Student: The target is an anti-sigma factor antagonist from Sphingomonadales, possibly one domain of it: MTASGPDDDIALIDVDVDRLDAAAAPALKARLQARLDGSARKILLNLERVSFMDSTGLGVLVSLIKMLGKDGAIAVTGVQPPVRRLFELTRLDTVFRMASGIEEGKAALRG

The starting design is a 70-residue minibinder: SGEIKRVLDRLVILTRQYLEAEKAGDHGRARRLDAEFIRLTEEFVRLFIADPDTEGATLFADYIAKVMAL

Here is the predicted structure of the unmutated complex.
Amino acid sequence: MTASGPDDDIALIDVDVDRLDAAAAPALKARLQARLDGSARKILLNLERVSFMDSTGLGVLVSLIKMLGKDGAIAVTGVQPPVRRLFELTRLDTVFRMASGIEEGKAALRG
Amino acid sequence: SGEIKRVLDRLVILTRQYLEAEKAGDHGRARRLDAEFIRLTEEFVRLFIADPDTEGATLFADYIAKVMAL
């Protein structure tokens, strides 16, 4: 793997579904696993398309904590209000770094 | 994974207390619960990372379902 810039160990994952639920969760989990097998240790999830998420979808995001372990970092961006409320109720907003955009998310992961 | 379930069960209890405080308009009480939420969430993450099997993810999904039902 050739790294060529300060953001090279950050995996940007655009979650391109309107609903992150049981139907979408397996594909997302597979994409996350593939990026971690490729040595990514910092994940930026772009949720701008996601208007709905249920417990299965949240479970995939939480499993990312375990896949990364103590040496990894996770940021999320594009979180729409209904999904943000869900992060707040489950307290995932204290686990994931919440960013207003891709560049802020990358900066949070560099730091 | 019994420790994970115990922490998550406590988080459900705190969430209920938080929602009761919001419903009563007692926003100060709701904010005073934050330190305990932070502490238990940090404990969950530590236990979840250390857990050698996959049951932790199932327990978390059950926790989310309980919170969403409150």
């Amino acid at each position: 793997m050739t790294a060529s810039g300060p953001d090279d160990d950050i995996a940007l994952i655009d979650v391109d579904v309107d609903r992150l639920d049981a139907a979408a969760a397996p594909a997302l989990k597979a994409r996350l696993q593939a990026r971690l097998d490729g040595s990514a240790r910092k994940i930026l999830l772009n949720l701008e398309r996601v208007s709905f998420m249920d417990s299965t979808g949240l479970g995939v995001l939480v499993s990312l904590i375990k896949m990364l372990g103590k040496d990894g970092a996770i940021a999320v961006t594009g979180v729409q209000p209904p999904v943000r409320r869900l992060f707040e109720l489950t307290r995932l907003d204290t686990v994931f770094r919440m960013a207003s955009g891709i560049e802020e998310g990358k900066a949070a992961l560099r730091g | 994974s019994g420790e994970i379930k115990r922490v998550l069960d406590r988080l459900v209890i705190l969430t209920r207390q938080y929602l009761e405080a919001e419903k009563a308009g007692d926003h100060g009480r709701a904010r005073r619960l934050d330190a305990e939420f932070i502490r238990l969430t940090e404990e969950f993450v530590r236990l979840f990372i250390a857990d050698p099997d996959t049951e932790g993810a199932t327990l978390f999904a059950d926790y989310i379902a309980k919170v969403m039902a409150l």

Where do they meet?

Tutor: The target offers a mostly helical surface, with hydrophobic L58, V62, I65, L86, L89, L92 and V95 alongside polar S55, T90 and T94 and basic K66, R85 and R91. The binder covers it mainly with helices 2 and 3 and the loop between them. Every structure and outcome here is computed, and none is measured. Each step makes substitutions in the incumbent, the best binder so far.

Student: What do E22->D in helix 1 and F48->M in helix 2 do?

Tutor: Predicted affinity stays about level, so the start remains the incumbent. The shorter D22 loses the salt bridge to target R85. M48 gives up the ring's packing against target V62, S63, I65 and K66, but makes a backbone hydrogen bond to K66. New contacts of binder V45 with target I65 and binder I49 with target K70 may compensate.

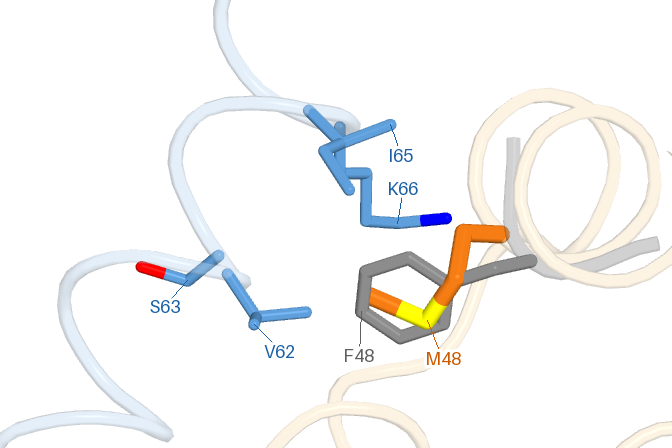
F48->M beside target V62, S63, I65 and K66, with the old side chain gray, the new one orange and target residues blue. Only one of the repeated predictions is pictured each time, with dashes for its possible hydrogen bonds; the text follows the consensus of the predictions, so the two can differ.

Student: What about F44->Y in helix 2 with I64->R in helix 3?

Tutor: Predicted affinity falls. In the incumbent, F44 rests on target V62, and I64 on target S55, L58 and T90. The variant has no reliable placement, so its contacts are unknown. Both substitutions add polarity at packing positions, but this step cannot separate their effects.

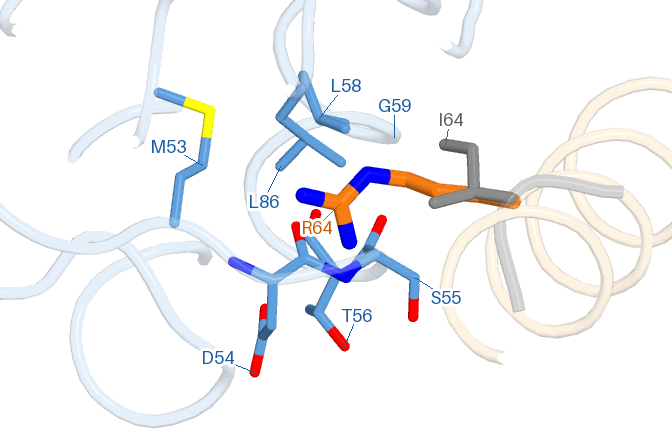
I64->R laid onto the incumbent's pose, near target S55, L58, G59 and L86.

Student: And F48->V with F60->K in helix 3?

Tutor: This pair lowers predicted affinity and leaves the binding mode uncertain. Both original rings contact target V62, and F60 also reaches target L92. Shrinking one and replacing the other with a charge plausibly uncovers that hydrophobic patch.

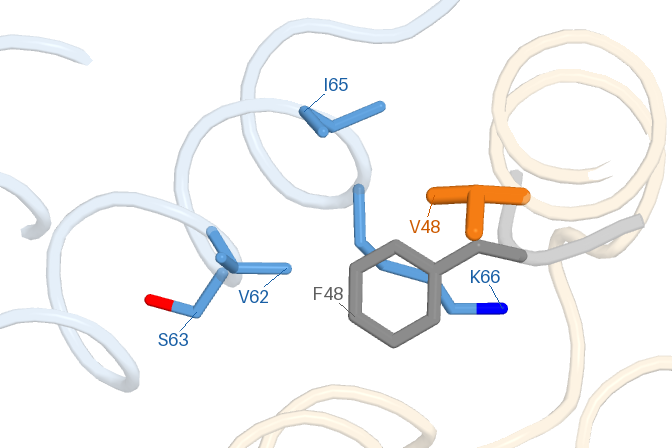
F48->V with target V62, S63, I65 and K66.

Student: What does I64->R do alone?

Tutor: On its own it makes predicted affinity fall, with no dependable pose. The space that isoleucine fills against target S55, L58 and T90 probably cannot accommodate a long, charged side chain.

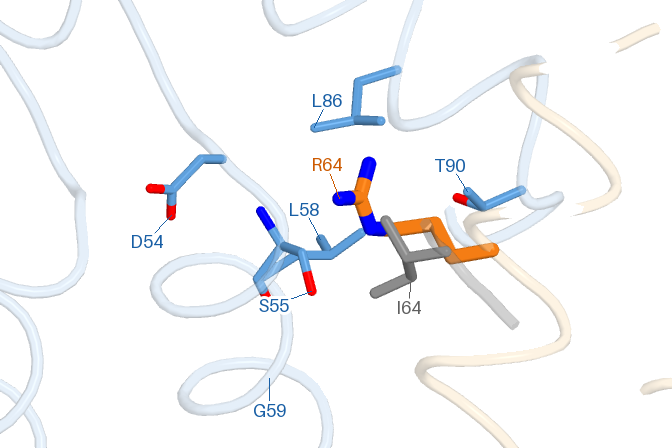
I64->R among target D54, S55, L58, G59, L86 and T90.

Student: Suppose the step is E22->W with V67->W in helix 3?

Tutor: Predicted affinity falls. The incumbent's E22 pairs with target R85, and its V67 sits against target L89. Tryptophan cannot form that salt bridge and may be too bulky at 67, but no trustworthy complex emerges to show either effect.

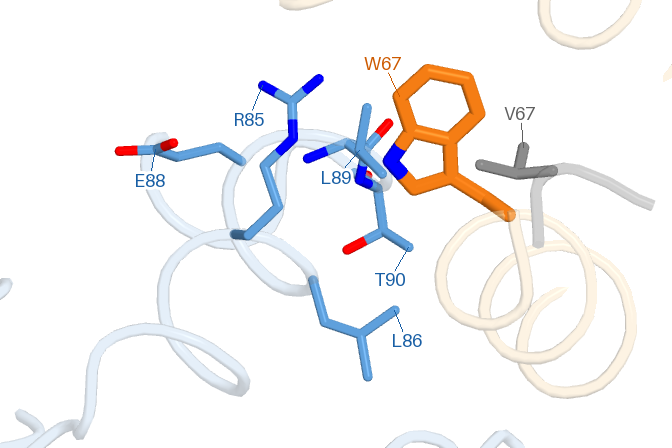
V67->W laid onto the incumbent's pose, near target R85, L86, E88, L89 and T90.

Student: How does V45->W in helix 2 fare?

Tutor: There is little change in predicted affinity, and valine stays. V45 touches target V95, while tryptophan also reaches I65 and L92. Contacts shift elsewhere too: binder F44 loses target V62, and binder I49 loses target G69. The larger ring seems to trade some packing for other packing.

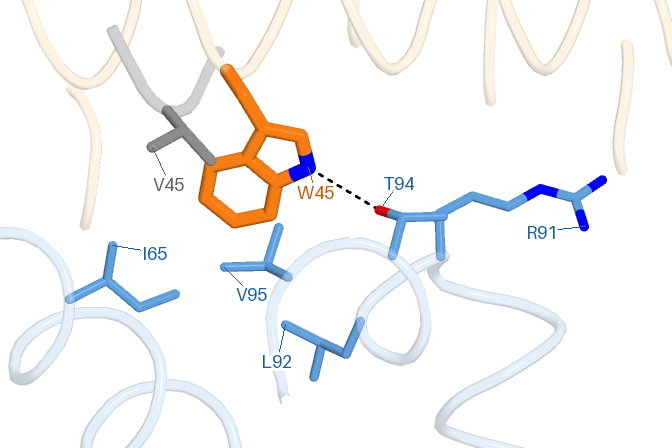
V45->W with target I65, R91, L92, T94 and V95.

Student: And E22->Q?

Tutor: Predicted affinity holds about steady, leaving the incumbent in place. Glutamine has roughly glutamate's shape without its charge, and the salt bridge to target R85 disappears with nothing replacing it. That bridge apparently contributes little.

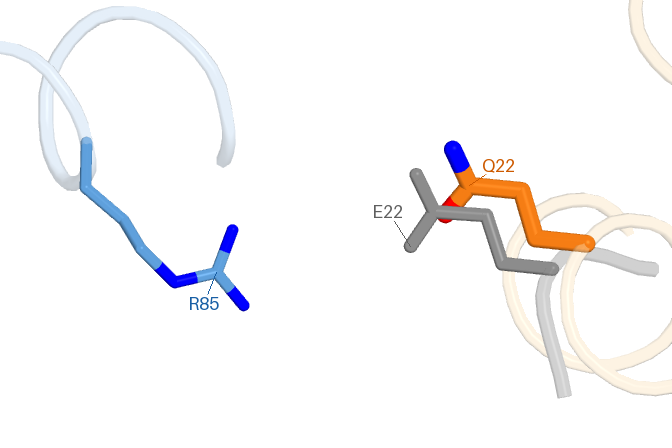
E22->Q beside target R85.

Student: What comes of L19->E in helix 1 with M68->S in helix 3?

Tutor: A fall in predicted affinity. Binder L19 only grazes target R85 and L89, whereas binder M68 lies against target L86. Serine would probably be too short to keep that packing, but the variant cannot be placed with confidence, and either substitution could be responsible.

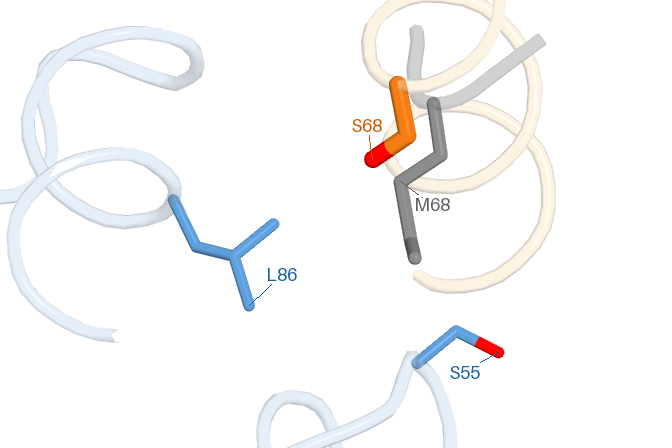
M68->S near target S55 and L86.

Student: What if D51->T, in the loop, accompanies I64->R?

Tutor: Predicted affinity falls here too, without a credible pose. Binder D51 holds target K66 through a backbone hydrogen bond and a salt bridge, and threonine lacks the charge for the latter. Since I64->R is harmful alone, this says little about position 51.

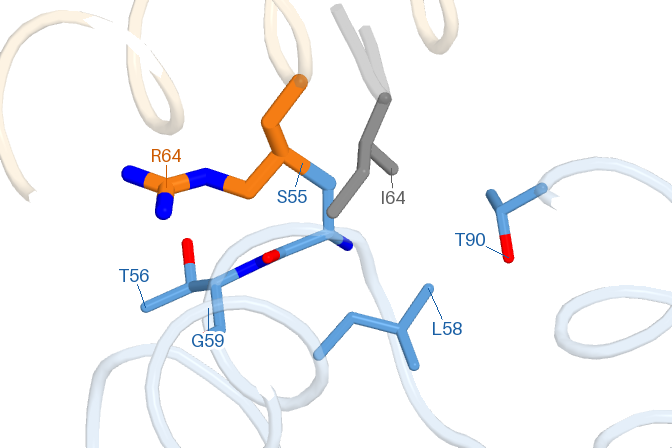
I64->R with target S55, T56, L58, G59 and T90.

Student: How about F37->E in helix 2 with Y63->N in helix 3?

Tutor: Predicted affinity is about unchanged, so neither is kept. E37 still lies against target R91, as phenylalanine does, and adds a salt bridge to it. N63 loses tyrosine's packing and hydrogen bond with target T90, while binder I38 gains target T94. The gains and losses may cancel.

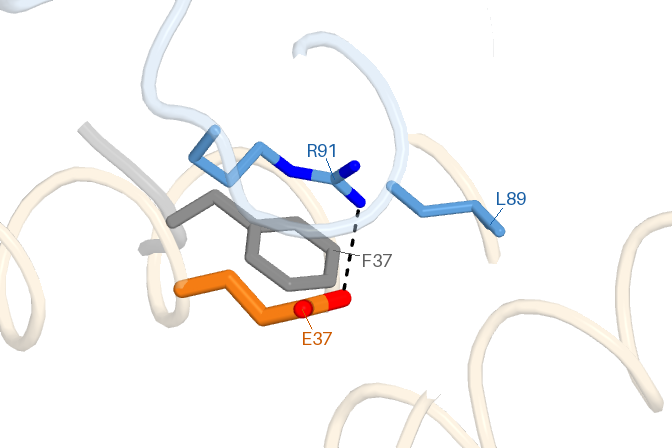
F37->E beside target L89 and R91.

Student: What happens with F48->Y and I64->V?

Tutor: Predicted affinity rises, and this variant becomes the incumbent. Y48 keeps the contacts with target V62, S63, I65 and K66, and V64 keeps those with target S55, L58 and T90. Binder V45 also picks up target I65. Valine preserves a branched hydrophobic shape in less space, which may ease the fit, but such similar contacts do not really explain the gain.

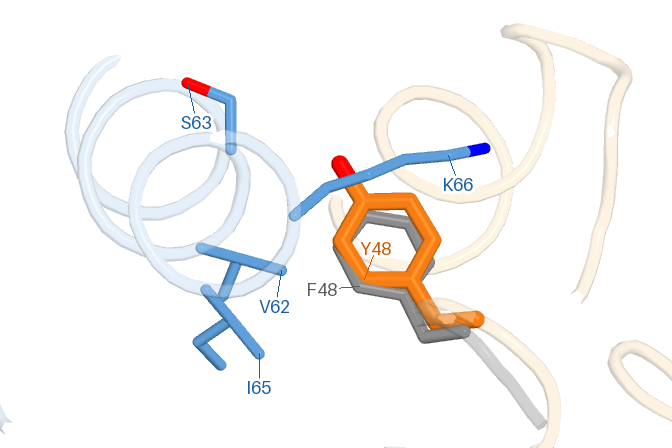
F48->Y against target V62, S63, I65 and K66.

Student: On that incumbent, what does E42->H in helix 2 do?

Tutor: It raises predicted affinity and is carried forward. Glutamate has no lasting target contact, whereas histidine hydrogen-bonds to target T94. Binder I38 gains T94 as well, and binder F60 gains target L58. Together these appear to outweigh binder Y48 leaving target I65 and binder Y63 losing its bond to the target T90 backbone.

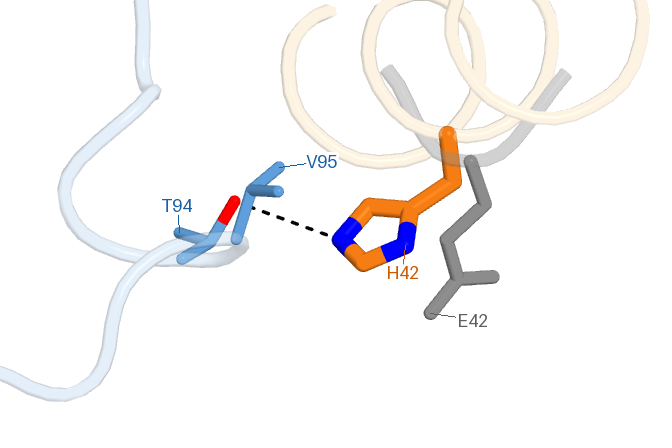
E42->H near target T94 and V95.

Student: And A61->V in helix 3?

Tutor: Predicted affinity rises sharply, giving a new incumbent. Both side chains touch target S55, though valine offers more surface. The new contacts appear on binder helix 2: I38 meets target R91, T41 hydrogen-bonds to the target T90 backbone, and H42 meets target V95. Binder Y63 lets go of T90. Valine may reseat the binder as a whole, since its own contact hardly accounts for so large a gain.

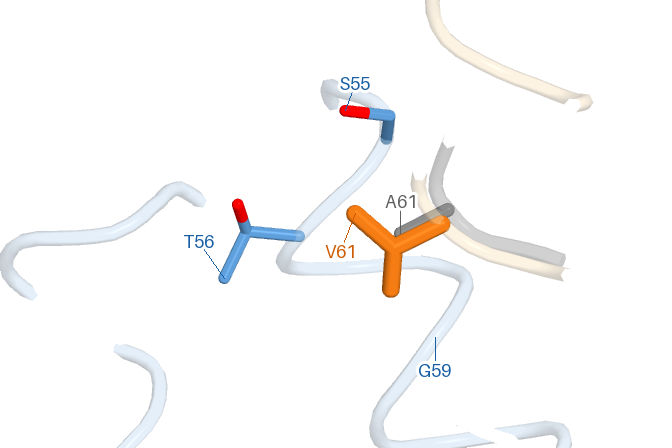
A61->V with target S55, T56 and G59.

Student: What follows from F37->Y with F60->L?

Tutor: Predicted affinity falls steeply, and both are dropped. Y37 stays on target R91 and adds a hydrogen bond to the target L89 backbone. But where F60 spans target L58, G59, V62 and L92, leucine reaches only V62. Binder T41 and H42 also lose their bonds to the target backbone. Losing the ring at 60 is the likelier cause, although that substitution is not isolated.

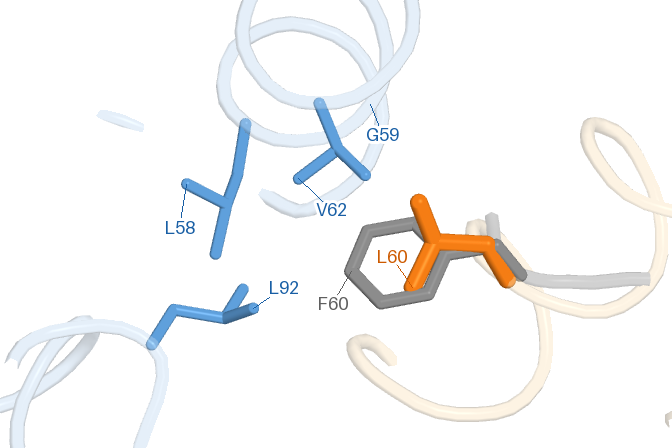
F60->L among target L58, G59, V62 and L92.

Student: What about going back with Y48->F?

Tutor: Predicted affinity barely moves, so the incumbent keeps Y48. Either ring covers target V62, S63 and K66, and the variant adds a contact between binder V61 and target T56. The hydroxyl seems dispensable, which hints that I64->V drives the earlier paired gain, though the surrounding sequence now differs.

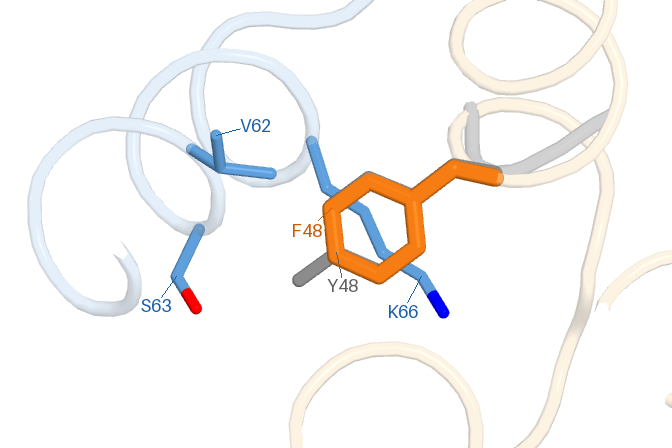
Y48->F against target V62, S63 and K66.

Student: How do F37->R and, in the loop, D53->T fare?

Tutor: With these, predicted affinity rises, and both enter the incumbent. R37 still lies along target R91 despite their like charges, and hydrogen-bonds to the backbone of target E88 and L89. T53 keeps aspartate's backbone hydrogen bond to target K66, while binder T41 loses its packing with target R91. Arginine's reach to carbonyls near a helix end is a plausible reason, but the credit belongs to the pair.

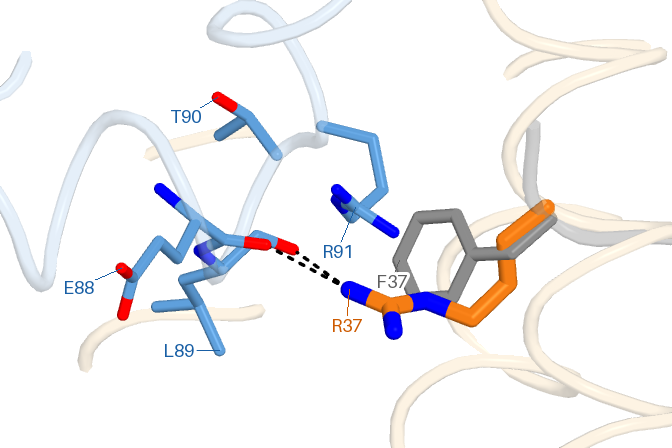
F37->R with target E88, L89, T90 and R91.

Student: And A65->S in helix 3?

Tutor: Predicted affinity is much the same, and alanine stays. It only brushes target S55, whereas serine forms a hydrogen bond there. That bond may merely replace one made with water.

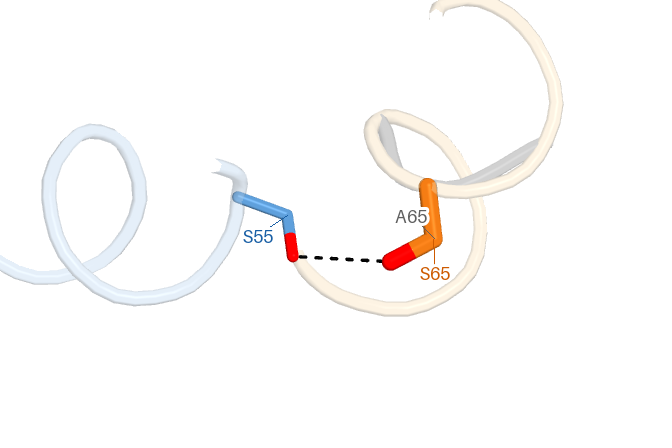
A65->S beside target S55.

Student: Which design is best overall?

Tutor: The incumbent carrying F37->R, E42->H, F48->Y, D53->T, A61->V and I64->V. Its predicted affinity is far above the start's, and its interface is modelled with confidence. Its sequence is: SGEIKRVLDRLVILTRQYLEAEKAGDHGRARRLDAERIRLTHEFVRLYIADPTTEGATLFVDYVAKVMAL

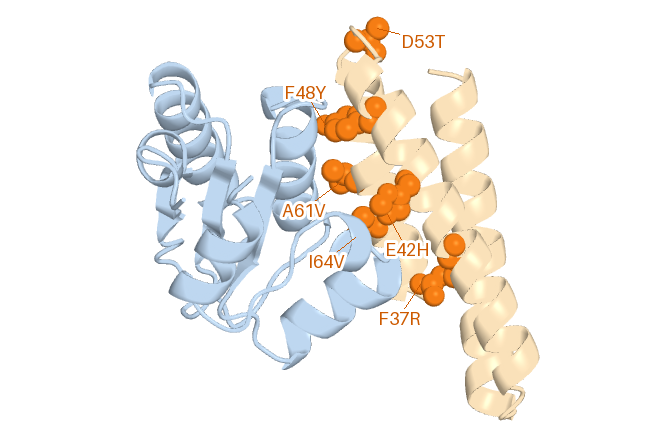
The final complex, with the target pale blue, the binder pale orange and side chains that differ from the start as orange spheres.

Student: So what does this target want from a binder?

Tutor: The predictions favor closely fitted hydrophobic side chains on binder helix 3. These are phenylalanine at 60 over target L58, G59, V62 and L92, valine at 61 against target S55, and valine at 64 against S55 and L58. Binder V67 and M68 cover target L89 and L86.

On helix 2, they favor histidine at 42 for bonding to target T94 and, at least alongside binder T53, arginine at 37 for reaching the target backbone. Either phenylalanine or tyrosine serves at 48, with binder F44 and V45 covering target V62, I65 and V95, while the loop backbone holds target K66.

The clearest thing to avoid is arginine at 64. Paired substitutions also caution against losing the ring at 60, adding bulk at 67 or shortening 68. Polar contacts do not always pay: neither the salt bridge at binder position 22 nor the hydrogen bond at 65 makes much difference to predicted affinity.